# Antibody mutations at the surface of an Actinomyces 4'-phosphopantetheinyl transferase

The target, a 4'-phosphopantetheinyl transferase family protein from Actinomyces: MSALGIDAEPDRALSADVARALVMPADRLPDDAHALVALLCAKEAAAKAFVSMGAPTRDFRLSTVRFFDKDGFMVLGRDGHPAMNGKWRRSDGLVLAVVAVTCCDRPRF

The starting antibody Fv: VH: EVQLVESGGGLVQPGGSLRLSCAASGYTFIYQTMNWVRQAPGKGLEWMGWIFIFTGETIYADSVKGRFTFSLDTSKSTAYLQMNSLRAEDTAVYYCARESSYNRFQYWGQGTLVTVSS VL: DIQMTQSPSSLSASVGDRVTITCKASQNVDFILAWYQQKPGKAPKALIYSASRLQSGVPYRFSGSGSGTDFTLTISSLQPEDFATYYCQQGLSDPLTFGQGTKVEIK

This is the structural model for those sequences.
């Protein structure tokens, strides 16, 4: 099974209120001035990938995102949903993120 | 530029309590964890848990859960480790370390020795 | 919990030798693996992050490779200052876990 999620957000500072709604302790943000926007993009892209797999709308704050180099991240798997790999970058005043399903380790039942 | 300095280590009897401090300077990013890691003499590194600087949420390794408590004083840029009901096996050098955005402990303090001995 | 197993536990080597240390994770950790160097009486120092990325200021004789569950740290030509204990660490999942360490000693 494969799925793709894409998001683009304006590359600007986010408020403390947005940060409280967005950031979970298990997230690992990139070492970048645009870290909150990158996290927002990653979680929105993940939500879109879930929808494209036929999953119901999800609270994107519950997705755990681990950034692990300058342009890569992982969305950790949850009950009934596989982990996803992603890439992010900045372009033309936007922050962009794309995720795809990491299909190869299915949970045992 | 980023510095972590532990303090508060010393000799304590079994069953006793001790509070360690981890003072941070040169660092303003709050969406990361402060981790506590210990190392018994001649042994490897043991992760003990973290506190999330932004919210104060905590997670503890099973070996210390119920006995150790992490806290923050953000006005002093200082994390604390309260250790209670200390045992001989808690004898170790205690480090604070910040997990960076690339999922590694980039910044470590120098460590502070806790000796639990009667 | 993800267990990290290093091999060997210790080794003896001479200056100039190529040294290879392996680390095996009990579960997939993707690329979220770091290597540390620790000298006696000192805090650990980050060498490698994201499995293969050199920390700023680390000599190019250090390199890391691998993904998933099998990882390698290589020192291409061992120097006197490289005699230390090395640890791998997975950063993907709490609890964060270290390998048991590999002590590199002078022959």
């Amino acid at each position: 099974m494969s799925a793709l999620g894409i998001d683009a957000e304006p590359d600007r500072a986010l408020s403390a209120d947005v940060a409280r709604a967005l950031v979970m302790p298990a997230d690992r943000l990139p070492d970048d001035a645009h870290a909150l926007v990158a996290l927002l993009c990653a979680k929105e892209a993940a939500a879109k990938a879930f929808v494209s797999m036929g999953a119901p709308t999800r609270d994107f704050r519950l997705s755990t995102v681990r950034f692990f180099d300058k342009d890569g991240f992982m969305v950790l798997g949850r009950d009934g949903h596989p982990a996803m790999n992603g890439k992010w970058r900045r372009s033309d005043g936007l922050v962009l993120a794309v995720v795809a399903v990491t299909c190869c380790d299915r949970p045992r039942f | 530029e980023v510095q972590l300095v532990e303090s508060g280590g010393g000799l304590v009897q079994p069953g006793g309590s001790l509070r360690l401090s981890c003072a941070a300077s040169g660092y303003t990013f709050i969406y990361q964890t402060m981790n506590w890691v210990r190392q018994a003499p001649g042994k490897g590194l043991e992760w003990m848990g973290w506190i999330f600087i932004f919210t104060g949420e905590t997670i503890y390794a099973d070996s210390v859960k119920g006995r150790f408590t992490f806290s923050l004083d953000t006005s002093k840029s200082t994390a604390y480790l309260q250790m209670n009901s200390l045992r001989a096996e808690d004898t170790a050098v205690y480090y604070c370390a910040r997990e960076s955005s690339y999922n590694r402990f980039q910044y470590w303090g120098q460590g502070t020795l806790v000796t639990v001995s009667s | 919990d993800i267990q990290m197993t290093q091999s060997p536990s210790s080794l003896s080597a001479s200056v100039g030798d190529r040294v290879t240390i392996t680390c095996k994770a009990s579960q997939n950790v993707d690329f979220i693996l770091a290597w540390y160097q620790q000298k006696p009486g000192k805090a650990p120092k980050a060498l490698i992050y994201s499995a293969s990325r050199l920390q700023s200021g680390v000599p190019y004789r250090f390199s890391g490779s691998g993904s998933g569950t099998d990882f390698t740290l290589t020192i291409s030509s061992l120097q006197p200052e490289d005699f230390a204990t090395y640890y791998c660490q997975q950063g993907l999942s709490d609890p964060l876990t270290f390998g048991q360490g590999t002590k590199v000693e002078i022959k």

Antibody residues carry H: for the heavy chain or L: for the light chain and are numbered sequentially along each; residues without a prefix belong to the target. All structures and outcomes here come from computation, not experiment.

The site has two main parts. One runs from helical Ala19 and Arg20 into a loop bearing Val23, Met24, Pro25 and Arg28 through Asp31, and faces mostly the heavy chain. The other includes the strand residues Arg66 through Asp69 and Met74, and meets CDR-H3 and the light chain. Each candidate is compared with the parent sequence, the best design up to that point.

## L:L92Q

With L:L92Q, predicted binding is weaker, and the parent sequence stays. In CDR-L3, L:Leu92 rests against Leu76 while its backbone hydrogen-bonds to Arg66. The candidate has no reliable pose, so its contacts are unknown, but a polar amide is plausibly a poor partner for a leucine.

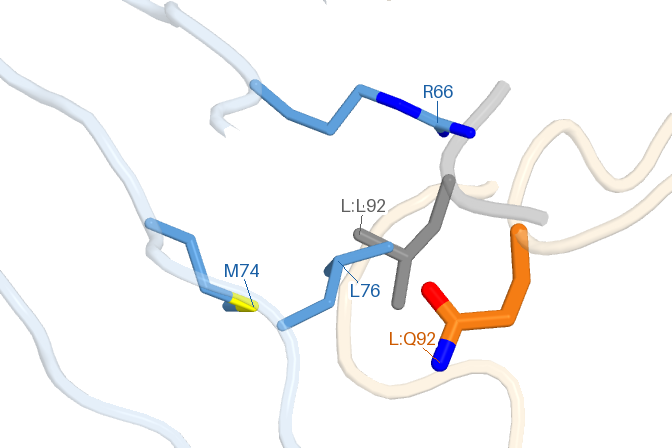
L:L92Q beside Arg66, Met74 and Leu76, with the old side chain gray, the new one orange and target residues blue. Each close-up shows one of several predicted models, with close polar atoms joined by dashes; only those that persist from model to model count as bonds in the text.

## H:T33P + H:Y102R + L:D94E

The candidate H:T33P + H:Y102R + L:D94E scores level with the parent sequence and is not kept. H:Tyr102 in CDR-H3 lies along Phe68, Asp69 and Lys70, whereas arginine only grazes Phe67. Meanwhile, proline in CDR-H1 turns a marginal contact with Arg28 into a firmer one, glutamate preserves the CDR-L3 salt bridge to Arg28, and L:Ile32 reaches Met74. Gains and losses may cancel.

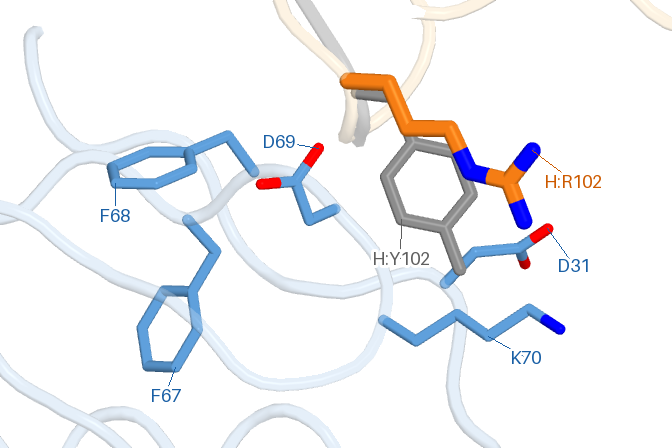
H:Y102R with Asp31, Phe67, Phe68, Asp69 and Lys70.

## H:F52M + H:N103W + L:I32V

Predicted affinity decreases sharply with H:F52M + H:N103W + L:I32V, and the candidate is discarded. In the parent, H:Phe52 of CDR-H2 covers Val23, Met24 and Pro25; H:Asn103 touches Arg28 and hydrogen-bonds to the Phe67 backbone; and L:Ile32 meets Phe68. No dependable pose emerges. Losing the ring, crowding a polar position or shortening the isoleucine could each contribute.

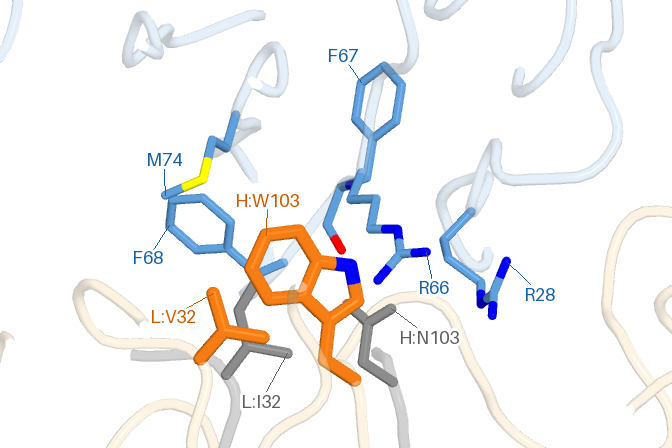
H:N103W and L:I32V with Arg28, Arg66, Phe67, Phe68 and Met74.

## L:D30Y

L:D30Y makes predicted binding stronger, and this candidate becomes the parent sequence. The CDR-L1 aspartate touches Met74 alone. Tyrosine keeps that contact and extends to Ala83, and neighboring L:Phe31 now also meets Met74. An aromatic ring likely suits these nonpolar residues better than a carboxylate, which is costly to remove from water.

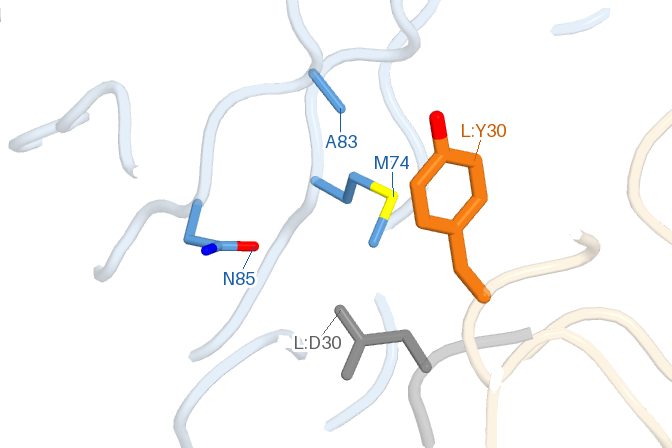
L:D30Y with Met74, Ala83 and Asn85.

## H:E99F + H:N103D

Predicted affinity increases with H:E99F + H:N103D, and both CDR-H3 mutations are carried forward. H:Glu99 gives up its salt bridge to Arg28, though phenylalanine still lies against that residue. H:Asn103, which in this parent touches Arg28 and hydrogen-bonds to Arg66, becomes an aspartate forming salt bridges with both. The negative charge thus moves to where it serves two arginines, a plausible advantage, although neither mutation is tested alone.

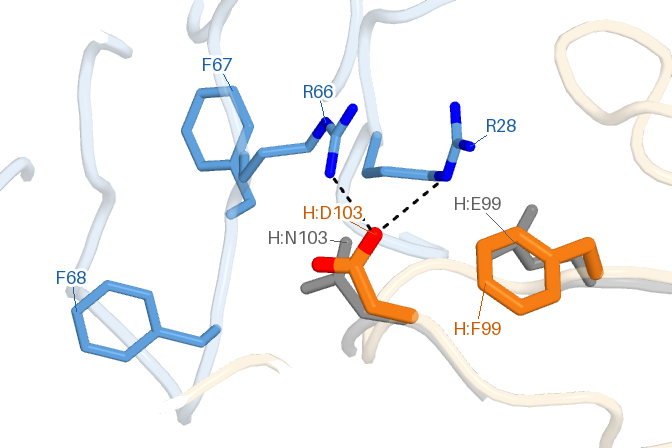
H:N103D and H:E99F with Arg28, Arg66, Phe67 and Phe68.

## H:T33Q

H:T33Q scores below the parent sequence and is dropped. Threonine only brushes Pro25, while the longer glutamine hydrogen-bonds to the backbone of Pro25 and Asp27. The antibody shifts, gaining contacts with Ala26 and Arg28 but losing the hydrogen bond from H:Tyr102 to the Asp69 backbone. The new bonds may come at the expense of fit elsewhere.

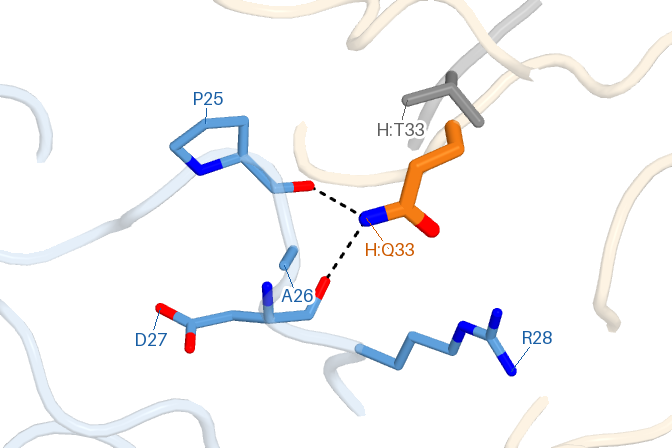
H:T33Q with Pro25, Ala26, Asp27 and Arg28.

## H:F54L

H:F54L leaves predicted affinity essentially unchanged, so the parent sequence stands. The CDR-H2 phenylalanine touches Ala19, Arg20 and Val23. Leucine retains only Arg20, adding a hydrogen bond to it from its own backbone, and H:Glu57 leaves Pro25. The ring's wider reach appears dispensable.

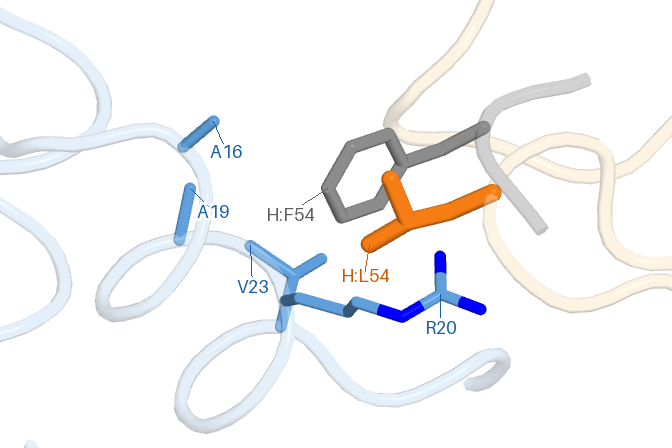
H:F54L with Ala16, Ala19, Arg20 and Val23.

## H:F54L + L:F31M + L:G91L

For H:F54L + L:F31M + L:G91L, predicted binding is stronger, and all three mutations enter the parent sequence. H:Leu54 again touches only Arg20. In CDR-L1, methionine keeps Phe68 but gives up phenylalanine's contacts with Met74, Pro107 and Phe109, while L:Leu91 preserves glycine's backbone hydrogen bond to Arg66.

H:Glu57 again leaves Pro25, but H:Tyr102 gains contact with Pro30 and hydrogen bonds to the backbone of Leu29 and Asp31. Since H:F54L is neutral alone, the light-chain mutations are probably involved, perhaps by letting CDR-H3 settle against the target loop.

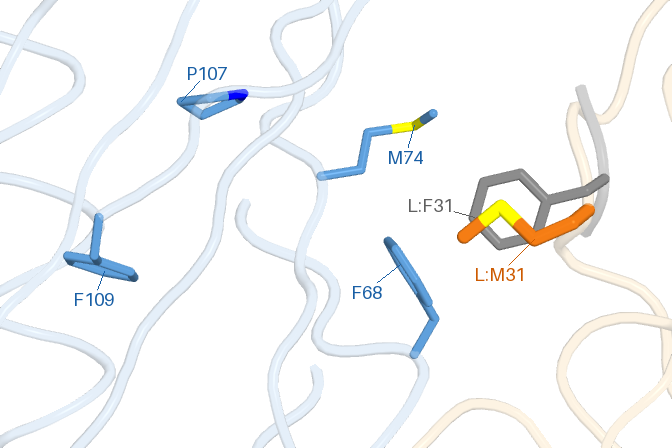
L:F31M with Phe68, Met74, Pro107 and Phe109.

## H:T33N + H:F52V + H:S101T

H:T33N + H:F52V + H:S101T scores far below the parent sequence and is set aside. Asparagine replaces threonine's contact with Pro25 by a hydrogen bond to its backbone. Valine reaches Pro25 but not Val23 or Met24, and H:Thr101 keeps Pro30 while exchanging Asp31 for Phe67. The pose moves, and both H:Phe29 and the H:Tyr102 backbone lose their hold on Leu29. Reduced cover of the nonpolar patch is one possible cause among several.

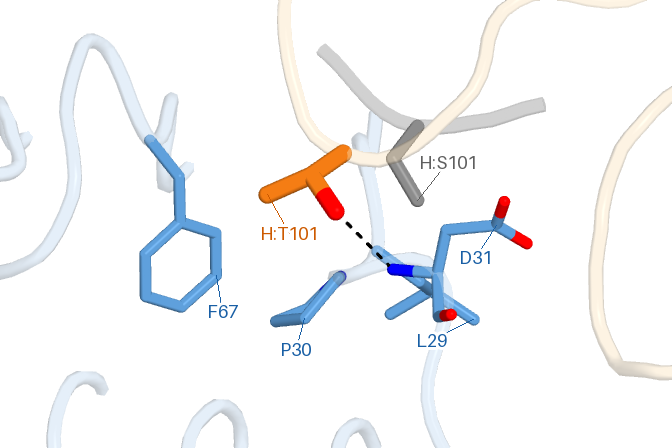
H:S101T with Leu29, Pro30, Asp31 and Phe67.

## H:F29P + H:L54G + H:Y102H

Predicted binding is much weaker with H:F29P + H:L54G + H:Y102H, so none is retained. Proline loses the CDR-H1 contact with Leu29 and merely skims Asp31, and glycine leaves Arg20. Histidine only grazes Phe67 and Asp69, where tyrosine spans both parts of the site. As the antibody moves, H:Phe52 also slips off Val23 and Met24. Shrinking three contact residues together probably removes too much support.

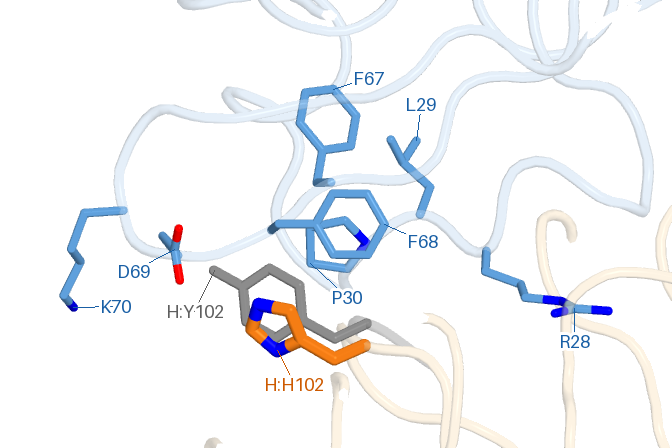
H:Y102H with Arg28, Leu29, Pro30 and Phe67 through Lys70.

## H:L54Y

Predicted affinity decreases with H:L54Y, and leucine stays. Tyrosine keeps the contact with Arg20 and adds a hydrogen bond to its backbone, so the contacts do not explain the decline. Ring size alone is an unlikely reason, because phenylalanine matches leucine in an earlier parent.

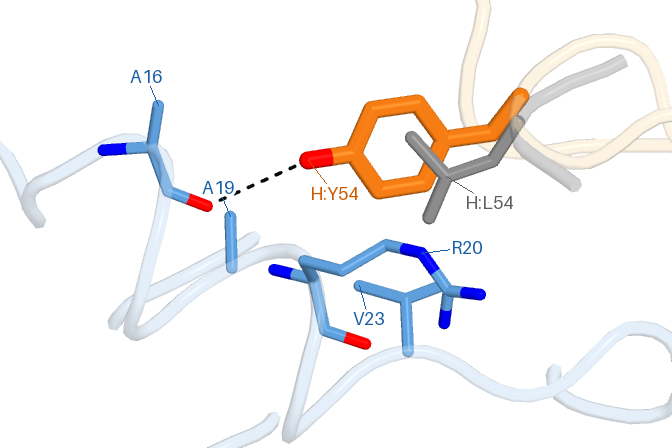
H:L54Y with Ala16, Ala19, Arg20 and Val23.

## L:R53K

L:R53K scores about the same as the parent sequence, which keeps its arginine. Both side chains reach from CDR-L2 to lie against Asp69 and form a salt bridge with it. Either form of positive charge seems adequate.

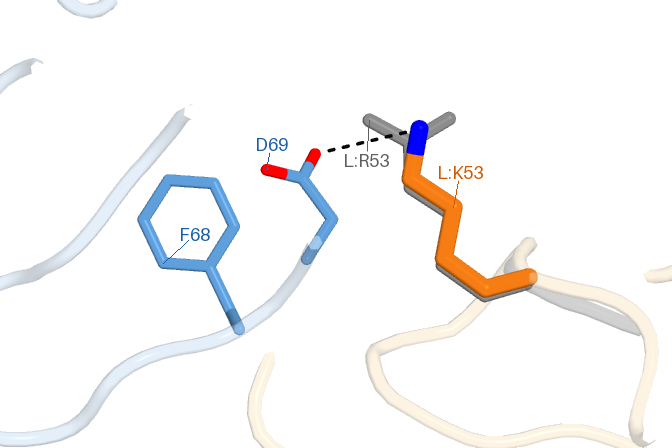
L:R53K with Phe68 and Asp69.

## H:Y102V

With H:Y102V, predicted binding is weaker, and the mutation is not adopted. Tyrosine touches Pro30, Asp31 and Phe67 through Asp69, and hydrogen-bonds to the backbone of Leu29, Asp31 and Asp69. The short, branched valine makes only glancing contact with Phe67 and Phe68. L:Met31, L:Ser50 and L:Arg53 also lose interactions with Phe68 or Asp69, suggesting that tyrosine helps seat the light chain. Its earlier replacement by arginine, in a neutral combination, comes before this network forms.

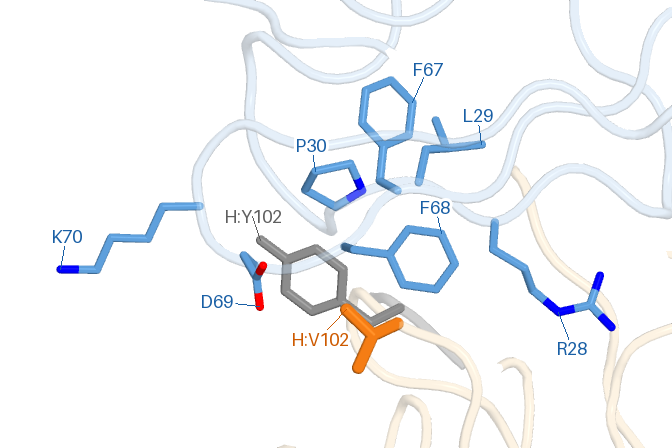
H:Y102V with Arg28, Leu29, Pro30 and Phe67 through Lys70.

## H:T33Q + H:F99A + L:M31F

H:T33Q + H:F99A + L:M31F brings a large decrease in predicted affinity, and the parent sequence remains. Glutamine hydrogen-bonds to Arg28 and the Pro25 backbone, while alanine cannot maintain phenylalanine's contact with Arg28. L:Phe31 keeps Phe68 and regains Met74 and Pro107, but H:Tyr102 loses Pro30 and its hydrogen bonds to Leu29 and Asp31. These are the interactions that appear when L:Met31 is introduced, hinting at a link. However, H:T33Q is already unfavorable alone in an earlier parent, and the blame cannot be divided.

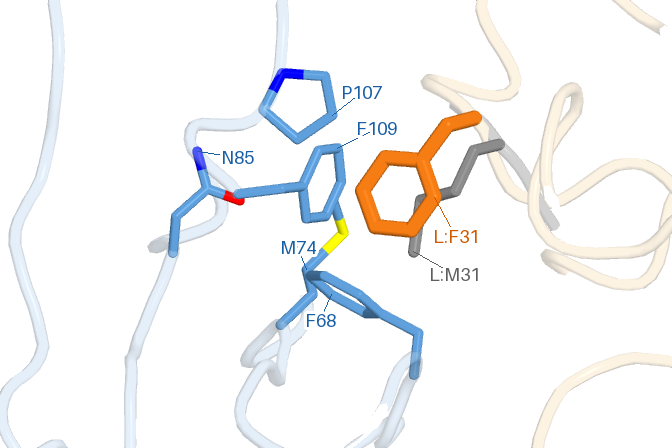
L:M31F with Phe68, Met74, Asn85, Pro107 and Phe109.

## H:Y31H + H:F52N + H:D103N

The candidate H:Y31H + H:F52N + H:D103N scores well below the parent sequence and is rejected. It has no trustworthy pose, so only the old contacts can be read. H:Tyr31 covers Ala19, Val23 and Leu36, H:Phe52 covers Val23 through Pro25, and H:Asp103 pairs with both arginines. Smaller, more polar residues probably suit the nonpolar patch poorly, and asparagine cannot form salt bridges.

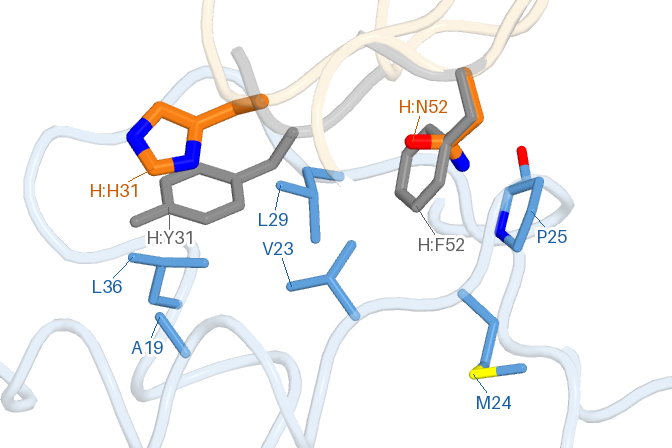
H:Y31H and H:F52N, laid onto the parent's pose, with Ala19, Val23, Met24, Pro25, Leu29 and Leu36.

## H:F29S + H:S101P + L:L96Y

Predicted binding hardly changes with H:F29S + H:S101P + L:L96Y, and the parent sequence is retained. H:Ser29 loses phenylalanine's contact with Leu29, while H:Pro101 touches Pro30 and Asp31 as serine does. In CDR-L3, tyrosine hydrogen-bonds to Arg28, which leucine scarcely reaches. That bond may offset the losses at Leu29, which include the backbone hydrogen bond from H:Tyr102.

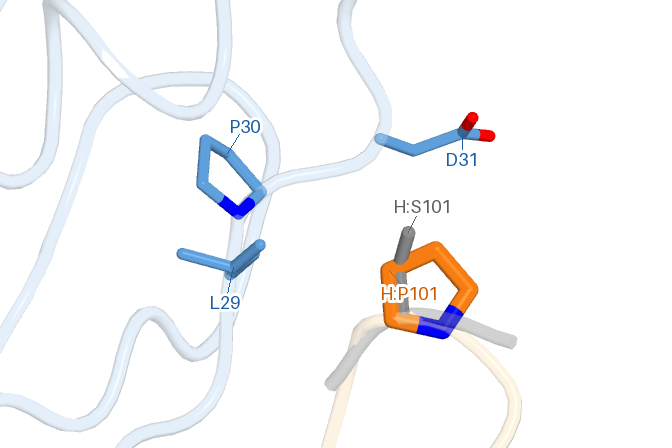
H:S101P with Leu29, Pro30 and Asp31.

## The resulting design

The best design carries H:F54L + H:E99F + H:N103D + L:D30Y + L:F31M + L:G91L. Its predicted binding is much stronger than that of the starting antibody, and its interface is modelled with confidence.

Its sequence: VH: EVQLVESGGGLVQPGGSLRLSCAASGYTFIYQTMNWVRQAPGKGLEWMGWIFILTGETIYADSVKGRFTFSLDTSKSTAYLQMNSLRAEDTAVYYCARFSSYDRFQYWGQGTLVTVSS VL: DIQMTQSPSSLSASVGDRVTITCKASQNVYMILAWYQQKPGKAPKALIYSASRLQSGVPYRFSGSGSGTDFTLTISSLQPEDFATYYCQQLLSDPLTFGQGTKVEIK

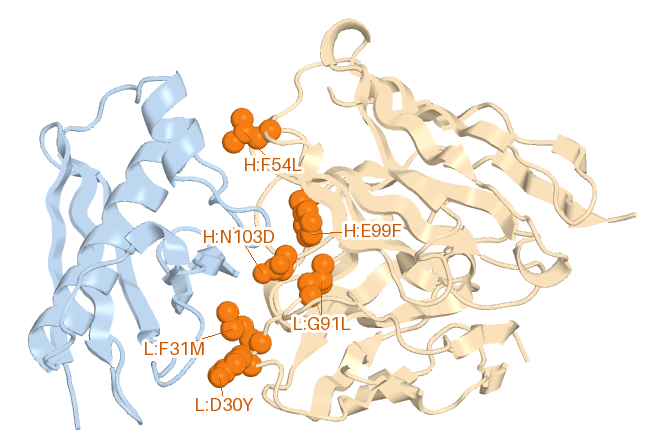
The whole final complex, with the target pale blue, the antibody pale orange and side chains that differ from the start as orange spheres.

## What the target asks of a binder

At the center, the predictions favor H:Tyr102 spanning the Leu29–Asp31 loop and the Phe67–Asp69 strand. Beside it, they favor an acid at H:103 between Arg28 and Arg66, together with a ring at H:99 against Arg28. Either arginine or lysine at L:53 can pair with Asp69.

Around this center, they favor nonpolar surface: L:Tyr30 over Met74 and Ala83, L:Leu92 against Leu76, and H:Tyr31 and H:Phe52 over the patch around Val23. Every candidate that replaces H:Phe52 scores far lower, although each carries other mutations too. L:Met31 and L:Leu91 are supported only in combination, and H:54 accepts leucine or phenylalanine.

The predictions disfavor glutamine at H:33 or L:92, tyrosine at H:54, valine at H:102 and aspartate at L:30. An added hydrogen bond does not by itself raise predicted affinity here, and the favored designs match the local chemistry while keeping CDR-H3 seated across both parts of the site.